User: The target is the protein trm-112 from Ascomycota, and the binder is a 66-residue minibinder.

Target sequence: MKVLTVNFLTCAVRGCRVSQSSSSLHFRDAELEKLELDFNPTFVRNILPRLDWDRLRATAQELGFPTISDTKPEGDGINETNLQDLHRLLLETEVVEGKLCCANCGHEYEIKDGIANFLLPSHLV

Starting binder sequence: SLVREFERVISDIKIIKKNHPEDKYFIDFILKNMTFNYERVKSEEQLAMLLGILLPIYAYLIALSQ

Backbone model:
Amino acid sequence: MKVLTVNFLTCAVRGCRVSQSSSSLHFRDAELEKLELDFNPTFVRNILPRLDWDRLRATAQELGFPTISDTKPEGDGINETNLQDLHRLLLETEVVEGKLCCANCGHEYEIKDGIANFLLPSHLV
Amino acid sequence: SLVREFERVISDIKIIKKNHPEDKYFIDFILKNMTFNYERVKSEEQLAMLLGILLPIYAYLIALSQ
């Protein structure tokens, strides 16, 4: 599971889907793999305004990354250094084993071989 | 049907990937994870749930492609 992907996910449990509450997913017991990918600054620039920055900061903390800035870089604050740092965090960091835990209901989605199992048992659908 | 809708969304995402090669890294991860889960769906309720996860991501990719 890529760090970028979890930033877009919300919990699929029925109570979380119909709620107005935030149902962000958080990594637990994560085993990381670092990948080396070609740096694509255009992609990172395009995704940057779509990121939930507070969730990204929480994800970075959960995975043991250095604390990232309280504020998303914008305008003149965007530079090659912070785009490279985002590229490494978002795209080159993969959780290969672990769990995604819902902040609202506490449901745990298993991650195996870098793939999250999103399928819920029938009583949670 | 939910099968037809899910497969149409996946097909549209593949078209977005083809037309936006700069986004392939993100799109490939979405397709890999969704394909894995889709192959393991055992009920219409599970498929509806998987589609519910996919649709917000699809809406984002549509917006990105404009």
């Amino acid at each position: 599971m890529k760090v970028l992907t979890v930033n877009f996910l919300t919990c699929a449990v029925r109570g979380c889907r119909v709620s107005q509450s935030s149902s962000s997913l958080h990594f637990r017991d994560a085993e990381l793999e670092k990948l080396e990918l070609d740096f694509n600054p255009t992609f990172v620039r395009n995704i940057l305004p779509r990121l939930d920055w507070d969730r990204l900061r929480a994800t970075a903390q959960e995975l043991g990354f250095p604390t990232i800035s309280d504020t998303k870089p914008e305008g003149d604050g965007i530079n090659e250094t912070n785009l490279q740092d985002l590229h490494r965090l978002l795209l080159e960091t993969e959780v290969v084993e672990g769990k995604l835990c819902c902040a609202n209901c506490g449901h745990e989605y298993e991650i195996k071989d870098g793939i999250a199992n999103f399928l819920l048992p029938s009583h949670l659908v | 049907s939910l099968v037809r809708e899910f497969e149409r969304v996946i097909s549209d995402i593949k078209i977005i990937k083809k037309n936006h090669p700069e986004d392939k890294y993100f799109i490939d991860f979405i397709l890999k994870n969704m394909t894995f889960n889709y192959e393991r769906v055992k009920s219409e309720e599970q498929l509806a749930m998987l589609l519910g996860i996919l649709l917000p991501i699809y809406a984002y990719l549509i917006a990105l492609s404009q």

Where do they meet?

Expert: The site combines the target's helical residues, including F8, F43 and I47, with its loops, notably I115 to L120. The binder covers it with helices 2 and 3. All structures and effects on binding here are computed, from a model's assessment of the interface, rather than measured. Each trial mutates the running best, initially the starting binder, and is compared with it.

User: Would M49Y be worth keeping for binding?

Expert: Not especially; predicted binding barely changes. On helix 3, methionine touches the target's A12, F118, L119, L120 and V125. Tyrosine keeps A12 and F118 and hydrogen-bonds to the target's T10 backbone. Contacts elsewhere also come and go, so gains may offset losses.

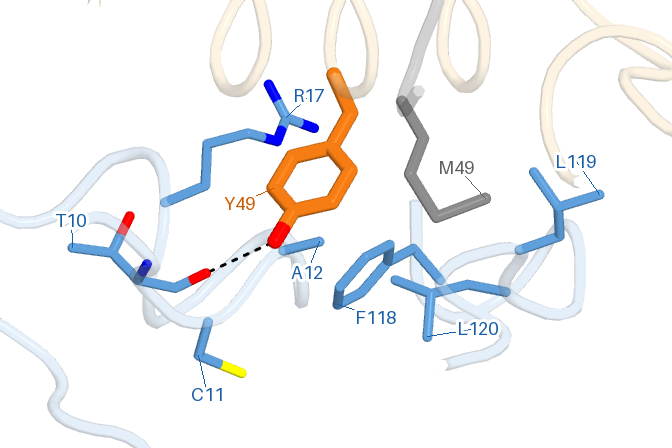
M49Y, with the old side chain gray, the new one orange and target residues, including T10, A12 and F118, blue. Dashes in these pictures mark polar contacts in a single prediction; only those that persist from model to model count as bonds in the text.

User: What's the verdict on Y25Q?

Expert: Neutral, with predicted binding unchanged. Glutamine rests against the target's L37 as tyrosine does, suggesting that this helix 2 position needs no aromatic ring.

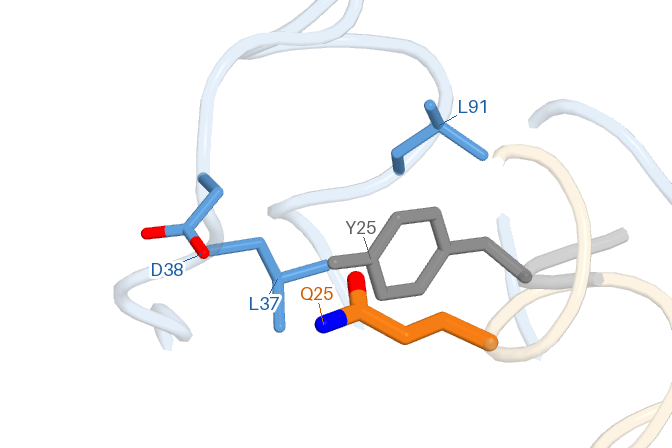
Y25Q beside the target's L37, D38 and L91.

User: Is the Y25D variant going to bind worse?

Expert: No, about equally in the model. Aspartate also meets the target's L37, while contacts shift elsewhere. The position appears to tolerate even a short, charged side chain.

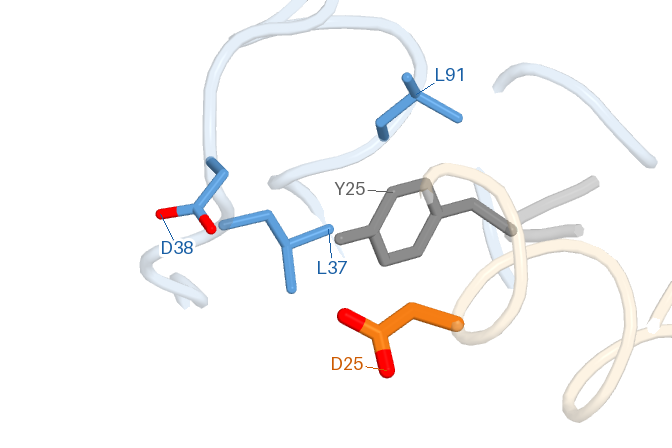
Y25D with target residues L37, D38 and L91.

User: What consequence does R40V have?

Expert: Predicted binding becomes weaker. Arginine, on helix 2, only grazes the target's L119, and the variant cannot be placed reliably. That slight contact doesn't explain the loss.

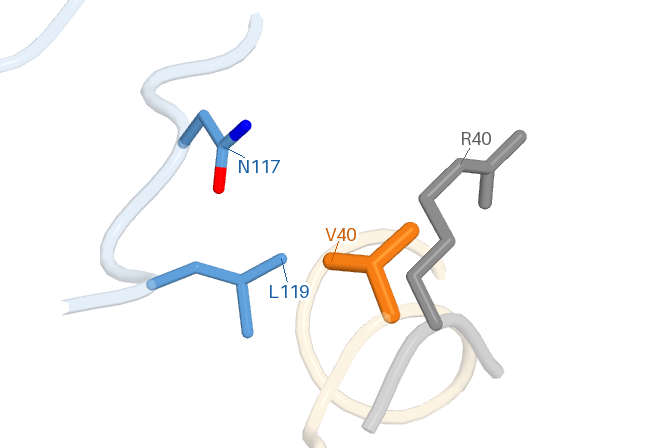
R40V near the target's N117 and L119.

User: After K32I, does the binder attach better?

Expert: No, it is predicted to attach less well. Lysine on helix 2 lies against the target's I115, while the isoleucine variant has no dependable bound structure. A long, flexible, charged side chain may suit this spot better than a branched hydrophobic one.

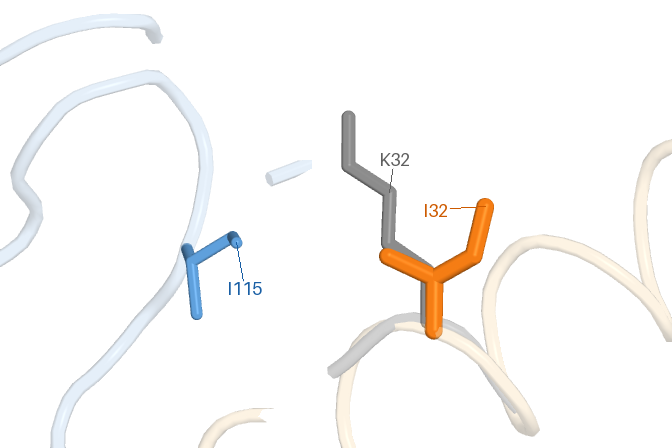
K32I laid onto the earlier design's pose, beside the target's I115.

User: If L64N were adopted, would it help?

Expert: Not especially; computed binding hardly moves. Leucine on helix 3 just brushes the target's N46 and R50, whereas asparagine hydrogen-bonds to N46. That bond may only repay the cost of displacing water.

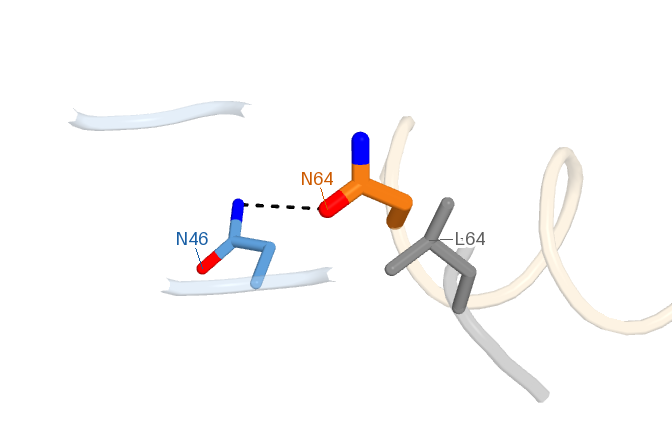
L64N next to the target's N46.

User: What's the verdict on N37V?

Expert: Unfavorable, with weaker predicted binding. Asparagine on helix 2 hydrogen-bonds to the target's backbone at A116 and F118 and leans on F118. The variant's placement is uncertain, but valine's side chain cannot form those bonds, a likely reason for the decline.

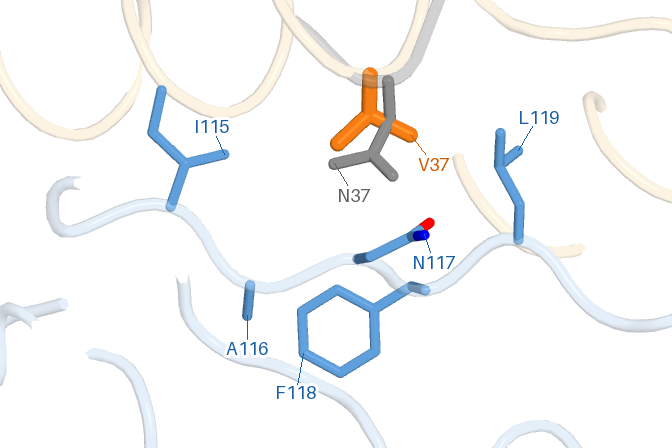
N37V along the target's I115 to L119.

User: Will the Q46V variant bind worse?

Expert: Yes, worse, by prediction. Glutamine on helix 3 contacts the target's L119, and the model finds no convincing pose with valine. Valine's shorter reach or poorer fit in helices could be responsible.

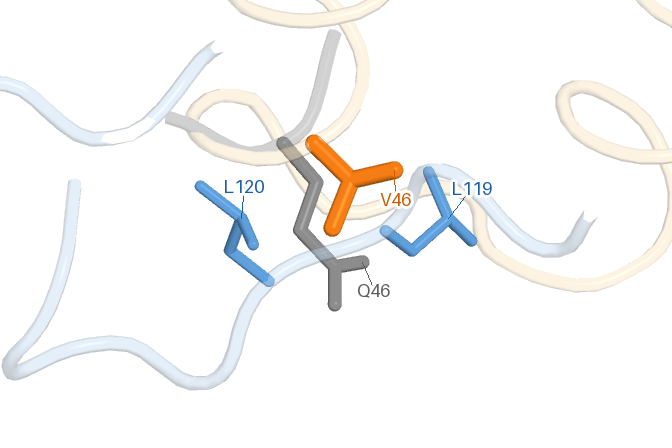
Q46V laid onto the earlier design's pose, near the target's L119 and L120.

User: What does I53L do to binding?

Expert: Predicted binding becomes stronger, and I53L is carried forward in the running best. Isoleucine on helix 3 touches the target's A12 and F118; leucine touches L9 and F118. The binder's I57 also gains the target's F8, while the binder's F26 trades F8 for L91. Leucine is the same size but branches farther from the backbone, so its shape probably fits this hydrophobic patch better.

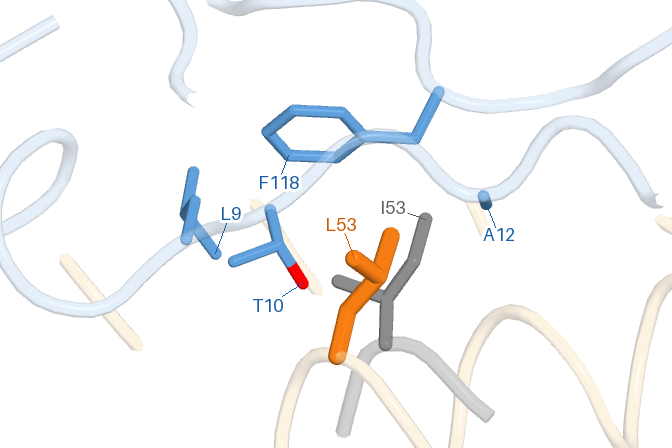
I53L among the target's L9, T10, A12 and F118.

User: Does the binder attach better after F36L?

Expert: No, less well in the prediction. Both side chains reach from helix 2 to the target's I115, but the binder's F26 loses the target's L91. The broad ring may cover I115 better than leucine can.

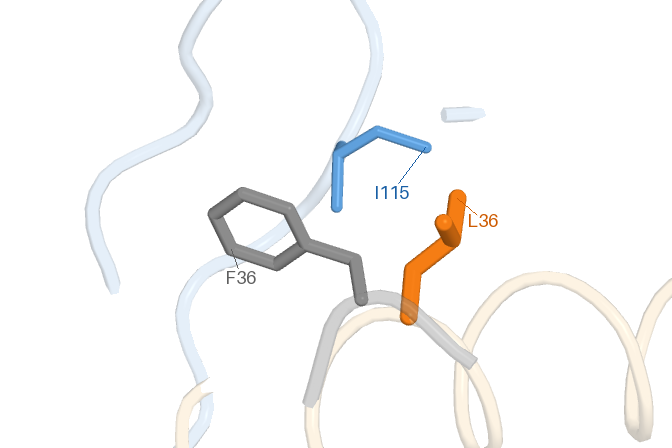
F36L beside the target's I115.

User: Would I57Q be worth adopting?

Expert: No, modelled binding declines. Isoleucine on helix 3 sits against the target's F8, whereas glutamine meets L9. The binder's L53 loses L9, and its I30 and N33 lose the target's T5 and I115, respectively. A polar amide seems to unsettle this hydrophobic cluster.

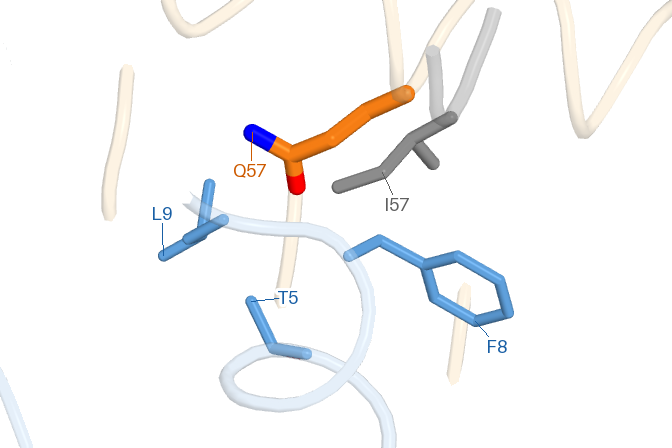
I57Q with the target's T5, F8 and L9.

User: And the verdict on F29D?

Expert: Very favorable: predicted binding improves greatly, so F29D joins I53L in the running best. Phenylalanine on helix 2 lies against the target's M1, K2 and T5. Aspartate still touches M1 and K2, and hydrogen-bonds to the K2 backbone and to T5. The binder's Y25 also gains a bond to the target's D38 backbone. These bonds plausibly outweigh some lost nonpolar contacts and the like charge of the target's nearby E94.

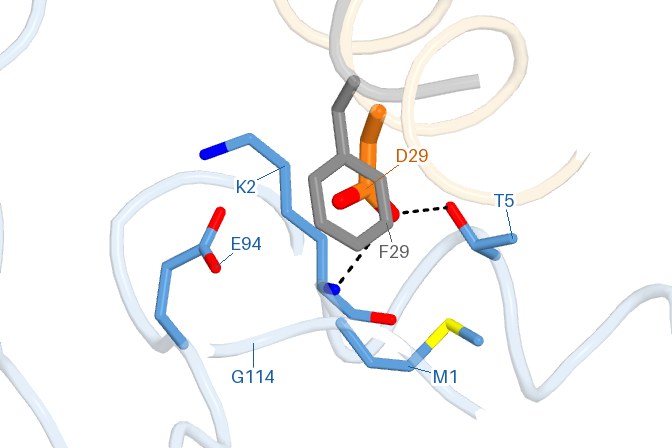
F29D among the target's M1, K2, T5 and E94.

User: Is the F36W variant going to bind worse?

Expert: No, it is expected to bind about equally. Tryptophan keeps the target's I115 and adds N117, while the binder's M49 loses the target's L119. Taken with F36L, this suggests that an aromatic ring matters here, though a larger one adds little.

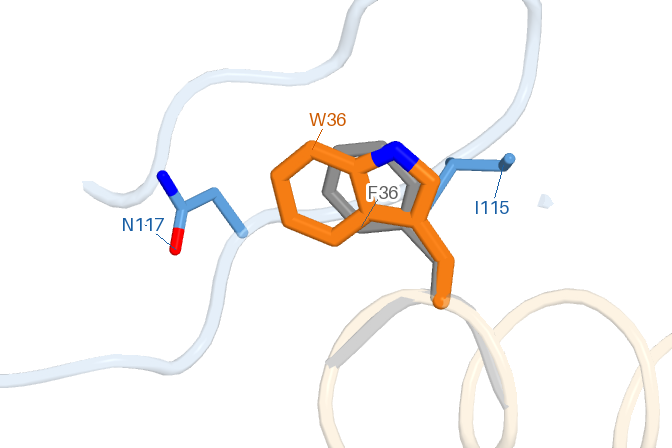
F36W with the target's I115 and N117.

User: What consequence does M49A have?

Expert: Essentially none for predicted binding. Methionine contacts the target's A12, L119 and L120, and alanine scarcely reaches A12. Those contacts apparently contribute little.

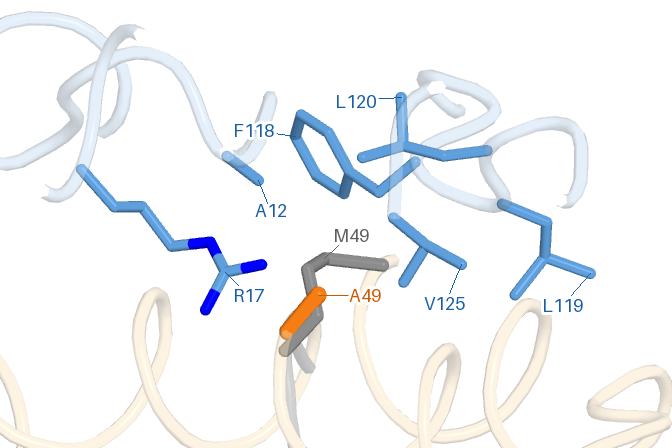
M49A near the target's A12, F118, L119 and L120.

User: With D23M, does the binder attach better?

Expert: No, about as before in the model. Either side chain on helix 2 meets the target's F43. The binder's E22 and L64 gain contacts while its L53, I57 and Y60 lose some, perhaps an even exchange.

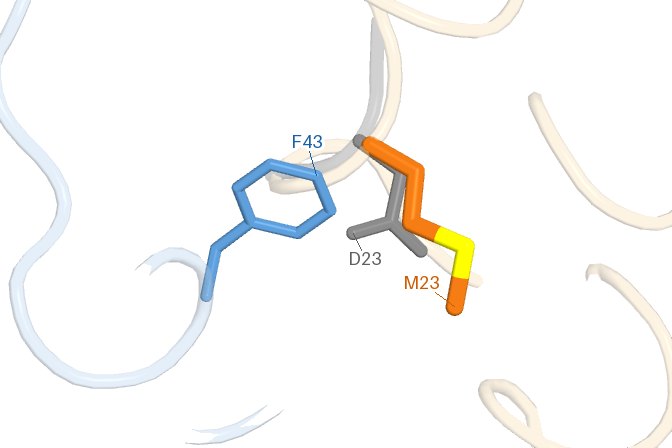
D23M beside the target's F43.

User: Is the I30V mutation worth keeping?

Expert: Not especially; predicted binding barely changes. Isoleucine on helix 2 has no consistent contact with the target, and valine only skims the target's T5, so little seems to be at stake.

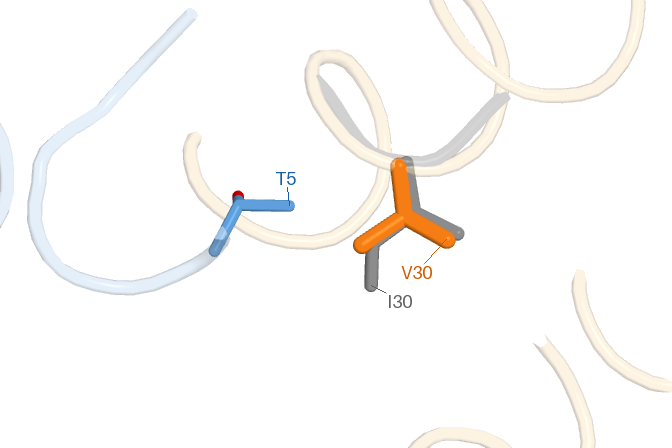
I30V near the target's T5.

User: What's the verdict on N33V?

Expert: Neutral, as computed. Asparagine on helix 2 touches the target's M1 and I115 and hydrogen-bonds to its A116 backbone; valine touches M1 and F118. The new hydrophobic contact may compensate, or the bond may matter little.

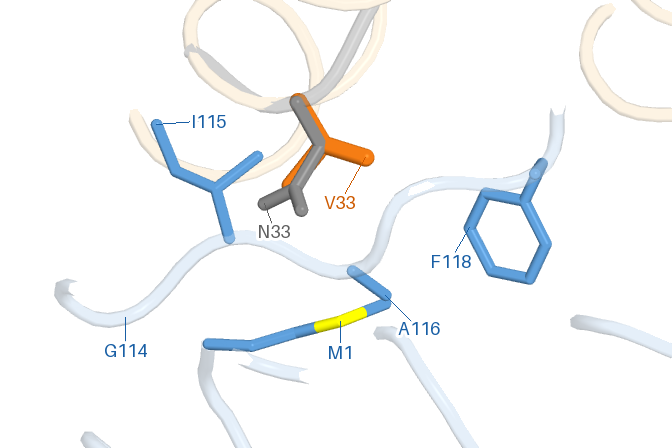
N33V among the target's M1, I115, A116 and F118.

User: Will the E22N variant bind worse?

Expert: No, about equally, by prediction. Glutamate on helix 2 only brushes the target's N40 and F43, while asparagine settles against N40 and hydrogen-bonds to it. As with L64N, a bond from a lightly engaged position seems to add little.

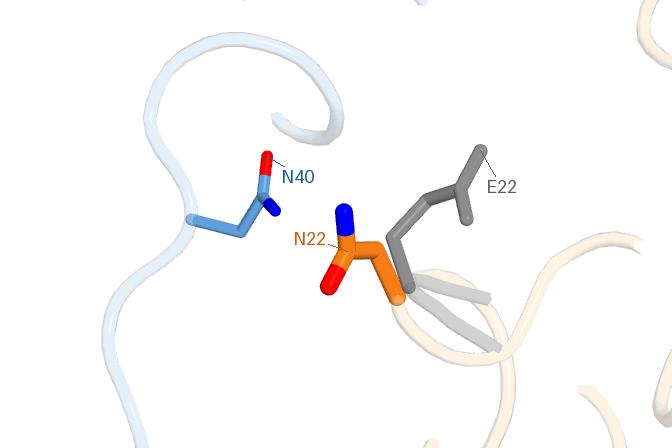
E22N next to the target's N40.

User: What effect does M49S have on binding?

Expert: None to speak of in the prediction. Serine gives up methionine's contacts with the target's A12, L119 and L120, keeping just a glancing touch on A12 and L120. Like tyrosine and alanine, it points to a permissive position.

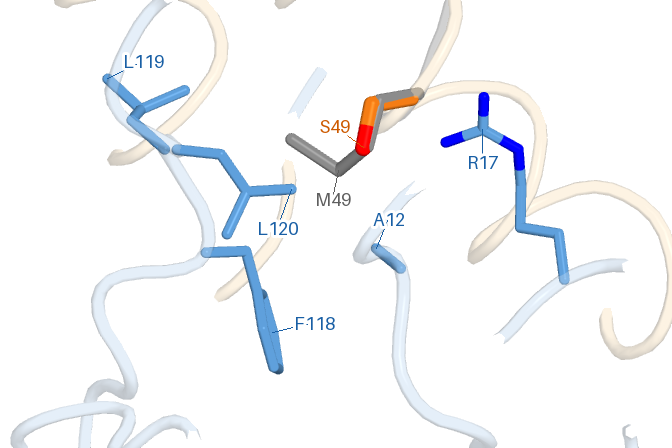
M49S with the target's A12, F118, L119 and L120.

User: Which design ranks best overall?

Expert: The I53L+F29D variant, which has a confidently modelled interface and is predicted to bind far better than the start.

Its sequence: SLVREFERVISDIKIIKKNHPEDKYFIDDILKNMTFNYERVKSEEQLAMLLGLLLPIYAYLIALSQ

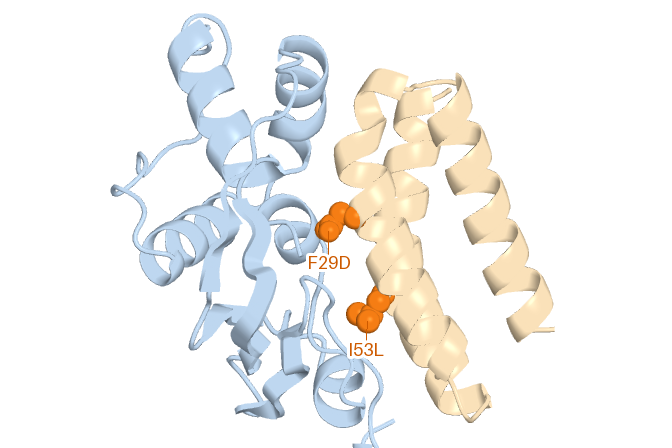
The whole final complex, with the target pale blue, the binder pale orange and the I53L+F29D side chains as orange spheres.

User: What does this target want from a binder?

Expert: The predictions favor well-placed polar groups beside a closely fitted hydrophobic patch. On binder helix 2, that means aspartate at 29, bonding to the target's K2 backbone and T5, and asparagine at 37, bonding to the target's backbone at A116 and F118. They also favor an aromatic ring at binder position 36 and lysine at 32, both against the target's I115. In the final model, that lysine also forms a salt bridge with the target's E94.

On binder helix 3, they favor leucine at 53 against the target's L9, A12 and F118, isoleucine at 57 against the target's F8, and glutamine at 46, which in the final model touches the target's L119 and bonds to its L120 backbone. The binder's F26, L50 and Y60 also line the interface, but no trial tests them.

The predictions argue against valine at binder positions 37, 40 or 46, isoleucine at 32, leucine at 36 and glutamine at 57. Binder positions 22, 23, 25, 30, 33, 49 and 64 accept the mutations tried with little predicted change, so an added contact or hydrogen bond is not, by itself, a reason to expect stronger binding.